# Redesigning a minibinder for an alpha amylase domain

The target is an alpha amylase C-terminal domain-containing protein from Chryseobacterium, and the sequence used here may be a single domain of it. The site is a face of beta strands together with the loops around it.

Target sequence: MDYFDHPNCIAFVRTGDEKHPGCVVIMSNSEEGYKEIELGKEHADSVYIDFLKNRHEEIAADQNGNAVLRVNSGSVSVWVKKQTP

Starting binder sequence: PPNLTPEELEEEERFAEEQIRLLRRMLRMIKRGKSRRAIMRVARRIMRRLEAYDSLNPDLILTALDAILVLRAVNNGSGMNLAEYMRYLRSQ

Here is the predicted structure of the unmutated complex.
């Protein structure tokens, strides 16, 4: 799923598999930005964190598997599902 | 892995921080004017050697590095905005 609707702030979803964890990549080459990401119902209530630690908030997907994920100005964030105990 | 104890979760956070430091070191080591493709080739070679250490997430590290290099390419005058450049890369 690609989110290329803004010229300078984009996102895309990398579907994981058995060997490779999935993630959401968000990039901005200008201002701080955000994307409304459709993760899918199988990811409802899952918590996402920025693998790069450029953002520090933890974001829970809602009951439909949707989340608003953010990126810093001129930066990258790679949002991954936080492992639960 | 599911069902991590609190101690195991804390250790994963330390590991994630070390992955970020590794990524930054690699970027510094290979940032000297090389193309995105050349840098990714070296990075993939390094990550393949490190896969033997189960504590790494090489796919996520390579994904992050590639995204950073895309931003650099766009900022260095590809002539395209970020969305256009990503569509171009996807068409290759």

The binder is helical and 92 residues long. Its helix 3 lies across the target's strands, meeting Arg14, Cys23, Met27 and Val76. Helix 1 rests beside the target's Phe51 and Leu52, and helix 4 reaches its Phe4 and Pro7.

All the structures and binding outcomes here are computed, not measured. Each mutant makes replacements in the incumbent, the best binder so far, and is compared with it.

## 1. Asn3Pro + Leu9Glu + Leu60Glu

The binder's Asn3 and Leu9 touch the target's Pro85, while Leu60 sits among target residues Pro21, Cys23, Phe51 and Val80. Predicted binding is reduced, so the starting design stays. Pro3 and Glu9 make no lasting contact, and Glu60 keeps only the target's Phe51. A charge in this hydrophobic pocket is a plausible cause.

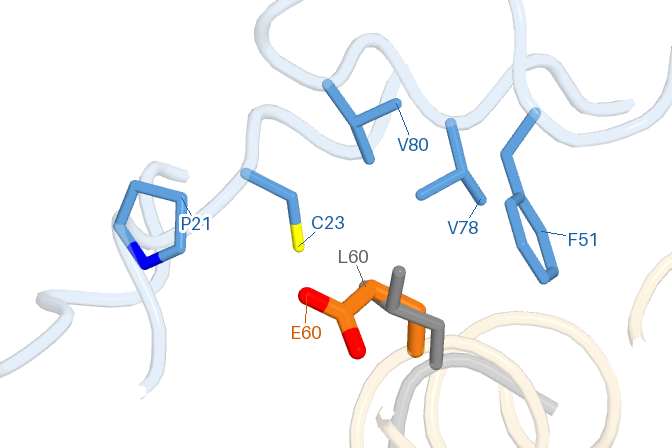
Leu60Glu, with the old side chain gray, the new one orange, and target residues including Pro21, Cys23 and Phe51 blue. Each close-up shows one of several predicted models, with close polar atoms joined by dashes; a bond that most other predictions lack is treated as absent in the text.

## 2. Ala67Leu + Ile68Phe + Asn81Leu

In helix 3, Ala67 meets the target's Met27 and Val76, and Ile68 shares Val76. The binder's loop residue Asn81 touches target Pro7. By the model, this mutant is far less likely to bind, and it has no reliable placement. The larger helix side chains may hold the binder off the strands.

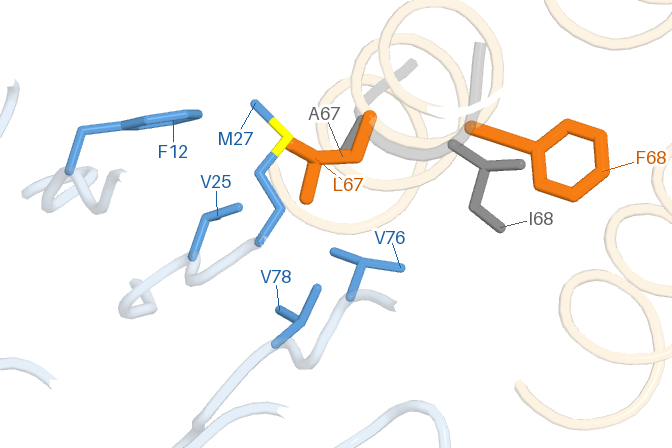
Ala67Leu + Ile68Phe beside the target's Met27, Val76 and Val78.

## 3. Asn3Lys + Thr63Gln + Leu82Phe

Asn3 touches target Pro85, and Thr63 in helix 3 hydrogen-bonds to target Arg14. Leu82 in helix 4 nestles against the target's Asn8, Ile10, Met27 and Ser28. The mutant is predicted to bind more tightly and becomes the incumbent.

Lys3 has no steady partner, Gln63 shifts to target Phe12 and Val25, and Phe82 adds target Asn29. The binder's Arg24 and Leu27 also engage. Broader packing may explain the gain, though no single replacement can be credited.

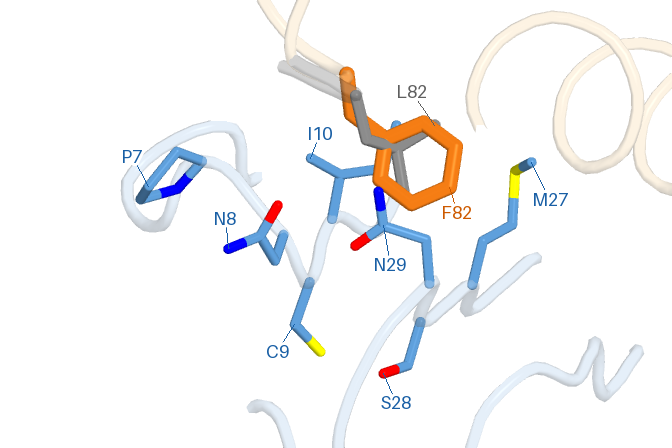
Leu82Phe among the target's Asn8, Ile10, Met27 and Asn29.

## 4. Ala64Met + Ile68Trp + Phe82Glu

Ala64 faces target Leu52, Ile68 faces target Val76, and Phe82 fills the target's pocket at Ile10 and Met27. Predicted binding is sharply reduced, with no convincing complex. Crowding under helix 3 or a buried charge at binder position 82 could be responsible.

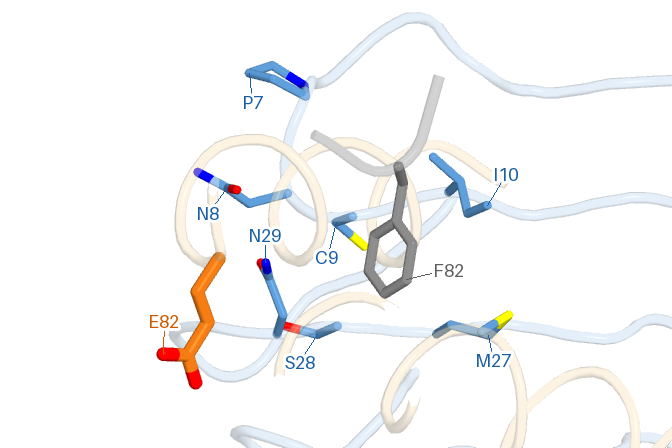
Phe82Glu laid onto the earlier design's pose, near the target's Ile10 and Met27.

## 5. Lys31Phe + Ile68Phe + Leu71Glu

Lys31 in helix 1 hydrogen-bonds to the backbone of target Ser73. Ile68 and Leu71 share target Val76, with Leu71 also reaching target Asn29 and Ser75. The combination is predicted to be very harmful, and the model cannot place it reliably. Likely costs include the hydrogen bond, which phenylalanine cannot make, and added bulk and charge against the strands.

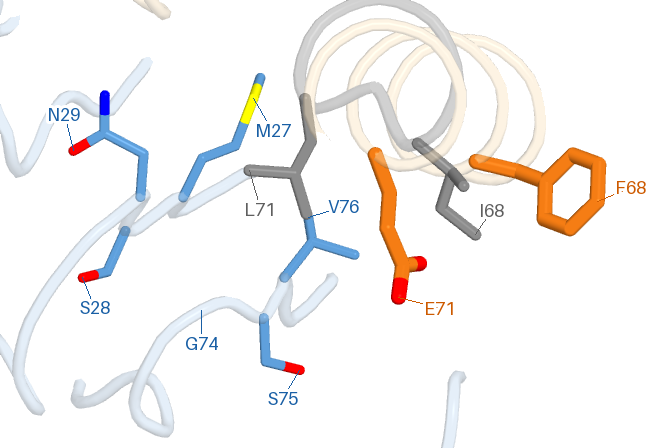
Leu71Glu + Ile68Phe near the target's Asn29, Ser75 and Val76.

## 6. Gln63Thr + Asn81Thr

Gln63 lies against target Phe12 and Val25, and Asn81 against target Pro7. Predicted binding is essentially unchanged, so mutant 3 remains the incumbent. Thr63 recovers the hydrogen bond to target Arg14, and Thr81 still touches Pro7. The old and new contacts may be worth about the same.

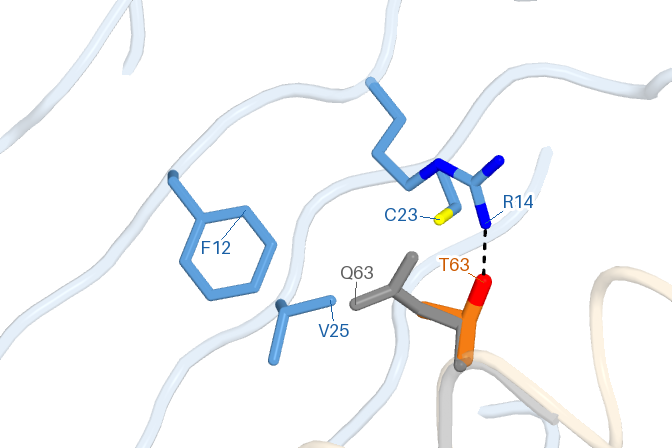
Gln63Thr beside the target's Phe12, Arg14 and Val25.

## 7. Arg24Asp + Asp59Lys + Leu60Ile

Arg24 in helix 1 hydrogen-bonds to the target's Leu52, Lys53 and Asn54. Asp59 bonds to target His20, and Leu60 occupies the pocket by target Phe51. The set is predicted to be harmless but brings no gain, and is not kept.

Asp24 only grazes Asn54, Lys59 touches His20 without the bond, and Ile60 keeps the pocket contacts except target Pro21. These polar links seem dispensable while the pocket stays filled.

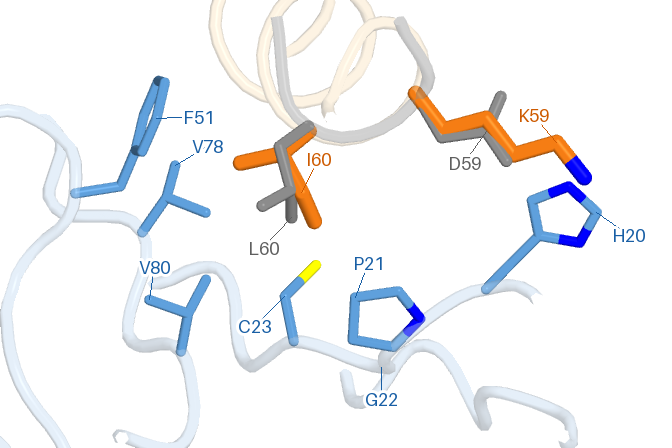
Leu60Ile + Asp59Lys near the target's His20, Cys23 and Phe51.

## 8. Ile20Tyr + Asp59Gln + Gln63Val

Ile20 in helix 1 leans on target Phe51 and Leu52, Asp59 bonds to target His20, and Gln63 covers target Phe12 and Val25. This mutant is predicted to bind more weakly. Tyr20 trades Leu52 for target Lys53, Gln59 loses the hydrogen bond, and Val63 just brushes target Cys23 and Val25. Looser packing is a likely cost.

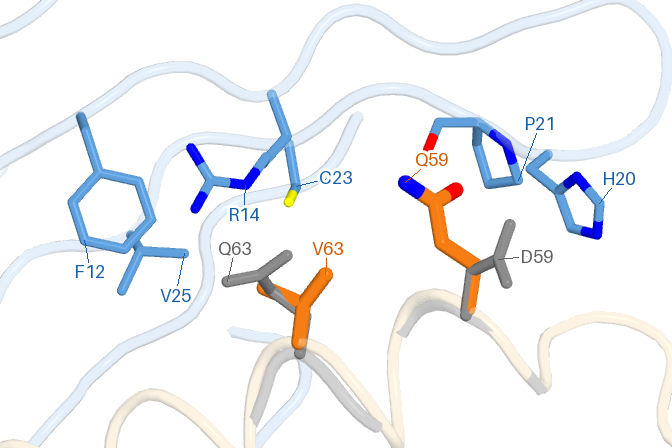
Gln63Val + Asp59Gln near the target's Phe12, His20 and Val25.

## 9. Leu27Asn + Ala64Met + Phe82Ile

The binder's Leu27 touches target Ser75 and Val76, Ala64 meets target Leu52, and Phe82 sits by target Ile10. The model finds binding much less likely and offers no dependable arrangement. As in mutant 4, methionine may be too long for the space at binder position 64, although the other replacements could contribute.

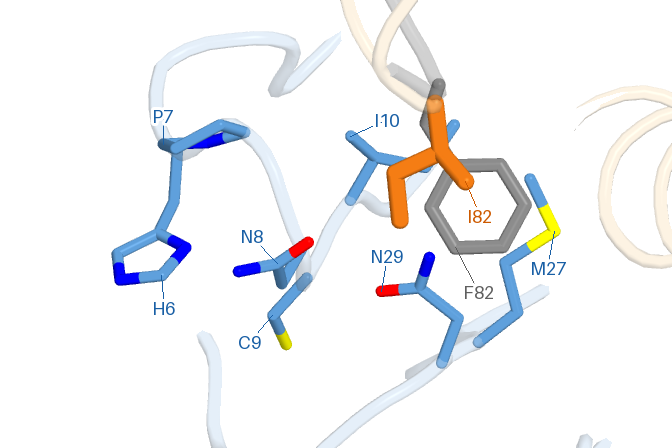
Phe82Ile beside the target's Asn8, Ile10 and Met27.

## 10. Leu9Asp + Arg90Lys

Leu9 has no steady contact in the incumbent, while Arg90 in helix 4 forms a salt bridge with target Asp2 and touches target Phe4. Predicted binding is about the same, and the incumbent stays. Asp9 remains free and Lys90 preserves those interactions, suggesting that either positive side chain serves.

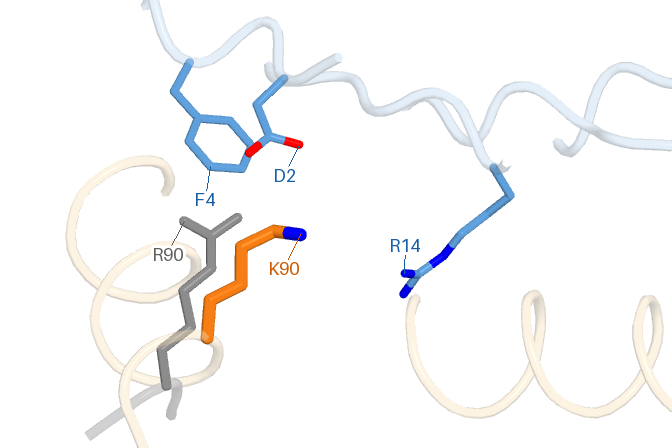
Arg90Lys with the target's Asp2, Phe4 and Arg14.

## 11. Asn81Leu + Phe82Leu

Asn81 rests on target Pro7, and Phe82 bonds to that proline's backbone while filling the neighboring pocket. Predicted binding is improved, making this the new incumbent.

Leu81 and Leu82 keep the same partners. The binder's Ala83 regains a backbone hydrogen bond with Pro7, and Met86 picks up target Phe12. Leucine may suit the nonpolar proline ring better than asparagine, and the slimmer pocket residue may let helix 4 settle.

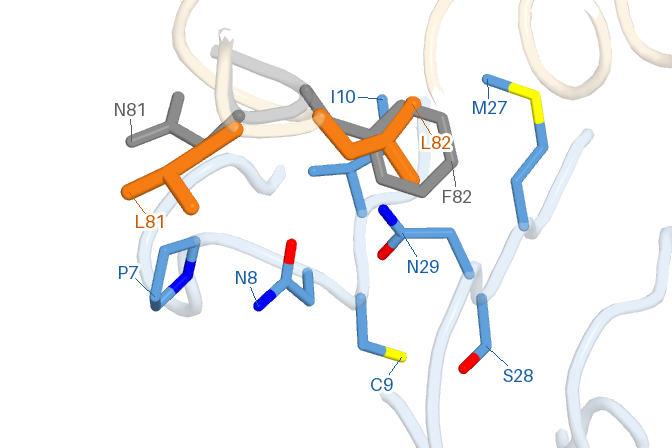
Phe82Leu + Asn81Leu near the target's Pro7, Ile10 and Met27.

## 12. Leu81Thr + Arg87Lys

Leu81 covers target Pro7, and Arg87 in helix 4 lies on target Phe4 and hydrogen-bonds to its backbone. The pair is predicted to be strongly harmful. Both new residues keep their partners, but Lys87 lacks the hydrogen bond. Helix 1 loses contacts, though Asp59 gains a salt bridge to target Arg14. The missing bond and thinner cover over Pro7 may together unsettle the binder.

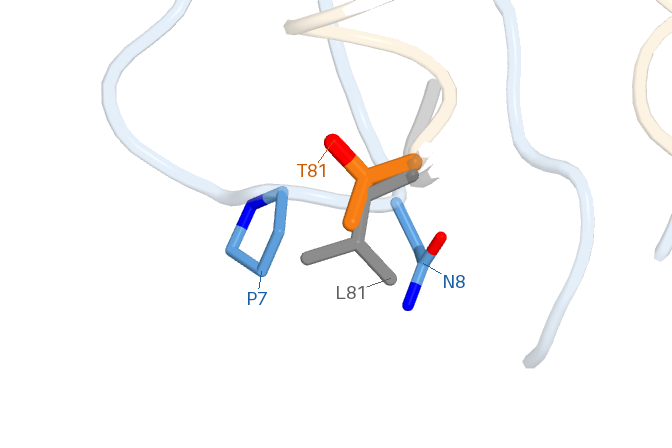
Leu81Thr beside the target's Pro7 and Asn8.

## 13. Leu27Phe + Asp59Glu + Leu82Asn

Leu27 touches target Ser75, Asp59 bonds to target His20, and Leu82 fills the pocket by target Ile10. The mutant is predicted to bind far more weakly, and its position on the target is uncertain. Polar asparagine is probably a poor match for that largely hydrophobic pocket.

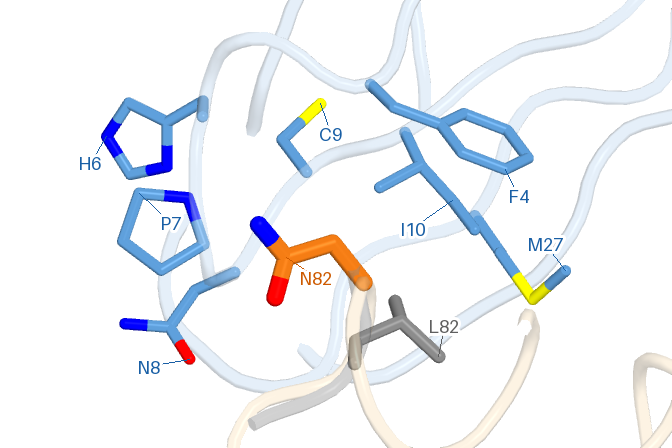
Leu82Asn among the target's Pro7, Ile10 and Met27.

## 14. Gln63Phe + Leu82Arg + Arg87Asn

Gln63 now lies against target Arg14, Leu82 is in its pocket, and Arg87 holds target Phe4. By the model, binding is less likely. Phe63 adds target Cys23, but Arg82 leaves the pocket for target Phe4 and Pro7, and Asn87 loses steady contact. Vacating the pocket and losing Arg87's grip probably outweigh the new packing.

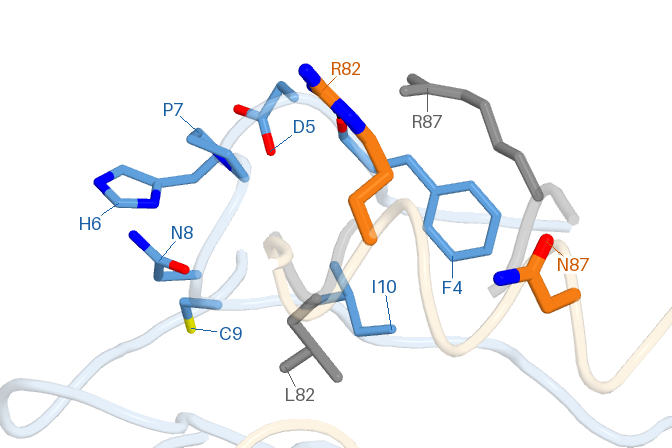
Leu82Arg + Arg87Asn near the target's Phe4, Pro7 and Ile10.

## 15. Leu27Arg + Leu60Tyr + Arg90Pro

Leu27 meets target Ser75, Leu60 fits by target Cys23 and Phe51, and Arg90 pairs with target Asp2. Predicted binding is greatly reduced, leaving no trustworthy structure to inspect. Tyrosine may overfill the pocket, while proline cannot form the salt bridge and may distort helix 4.

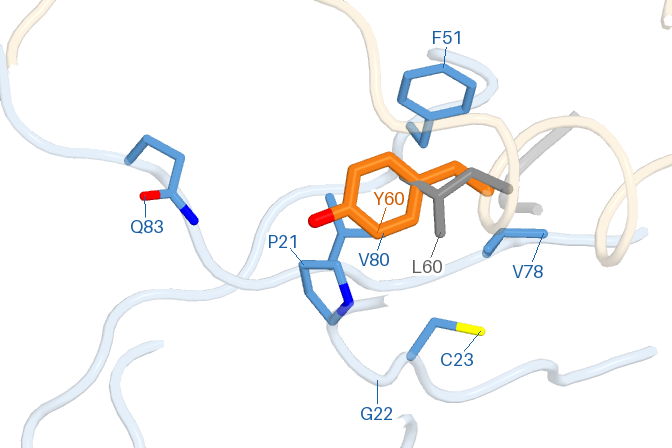
Leu60Tyr among the target's Pro21, Cys23, Phe51 and Val80.

## 16. Gln63Phe + Leu82Tyr + Met86Ser

Gln63 touches target Arg14. Leu82 and Met86 share target Ile10 and Met27, and Met86 also reaches target Phe4 and Phe12. These replacements are predicted to be harmful, so mutant 11 stays. Phe63 again adds target Cys23, but Tyr82 touches only Phe4 and Ser86 makes no lasting contact. Helix 4 appears to lose much of its hydrophobic footing.

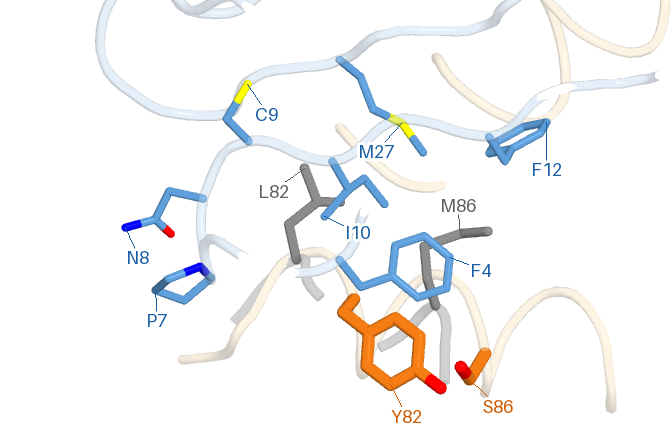
Leu82Tyr + Met86Ser near the target's Phe4, Ile10 and Phe12.

## 17. Pro58Lys + Gln63Thr + Asn76Gln

In helix 3, Pro58 and Asn76 have no steady target partners, while Gln63 rests on target Arg14. The mutant is predicted to bind more tightly and becomes the incumbent. Thr63 hydrogen-bonds to Arg14 and the binder's Val70 gains target Met27, though Met86 loses it. The bond may help, but Gln63Thr is also part of the neutral mutant 6, so the contacts do not fully explain the gain.

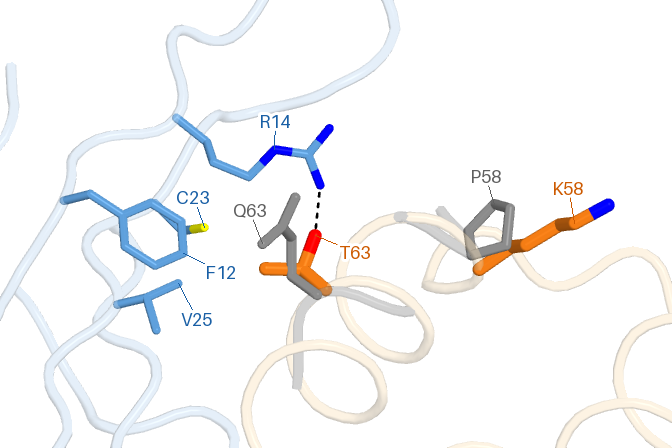
Gln63Thr + Pro58Lys with the target's Phe12, Arg14 and Cys23.

## What this target wants from a binder

The best design overall is mutant 17: PPKLTPEELEEEERFAEEQIRLLRRMLRMIKRGKSRRAIMRVARRIMRRLEAYDSLNKDLILTALDAILVLRAVNQGSGMLLAEYMRYLRSQ

It is predicted to bind far more tightly than the start. Positions 63 and 82 are back to their original residues, leaving Asn3Lys + Pro58Lys + Asn76Gln + Asn81Leu. Of these, only Leu81 steadily touches the target.

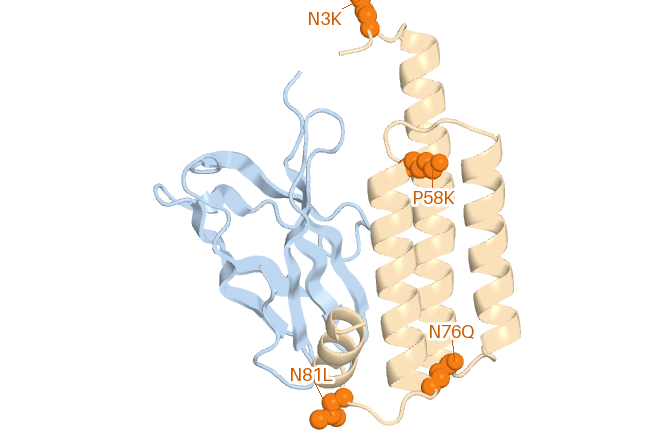
The final complex, with the target pale blue, the binder pale orange, and side chains that differ from the start as orange spheres.

The predictions favor hydrophobic anchors of moderate size. Binder position 60 takes leucine or isoleucine against the target's Cys23, Phe51 and Val80. Position 82 takes leucine, or phenylalanine, against the target's Ile10 and Met27, supported by the binder's Leu81 and Met86. Between the anchors, the favored designs keep small Ala64 and Ala67 beside aliphatic Ile68 and Leu71, with Ile20 and Leu27 adding contact from helix 1.

Among polar contacts, the model favors Arg87 at the backbone of target Phe4 and accepts arginine or lysine at position 90, opposite target Asp2. Threonine or glutamine suits position 63, and positions 24 and 59 look tolerant.

Because replacements always come in groups, the warnings are inferences. The predictions argue against charged or polar groups in either anchor pocket, extra bulk at binder positions 64, 67 and 68, and shorter side chains where helix 4 meets the target's Phe4.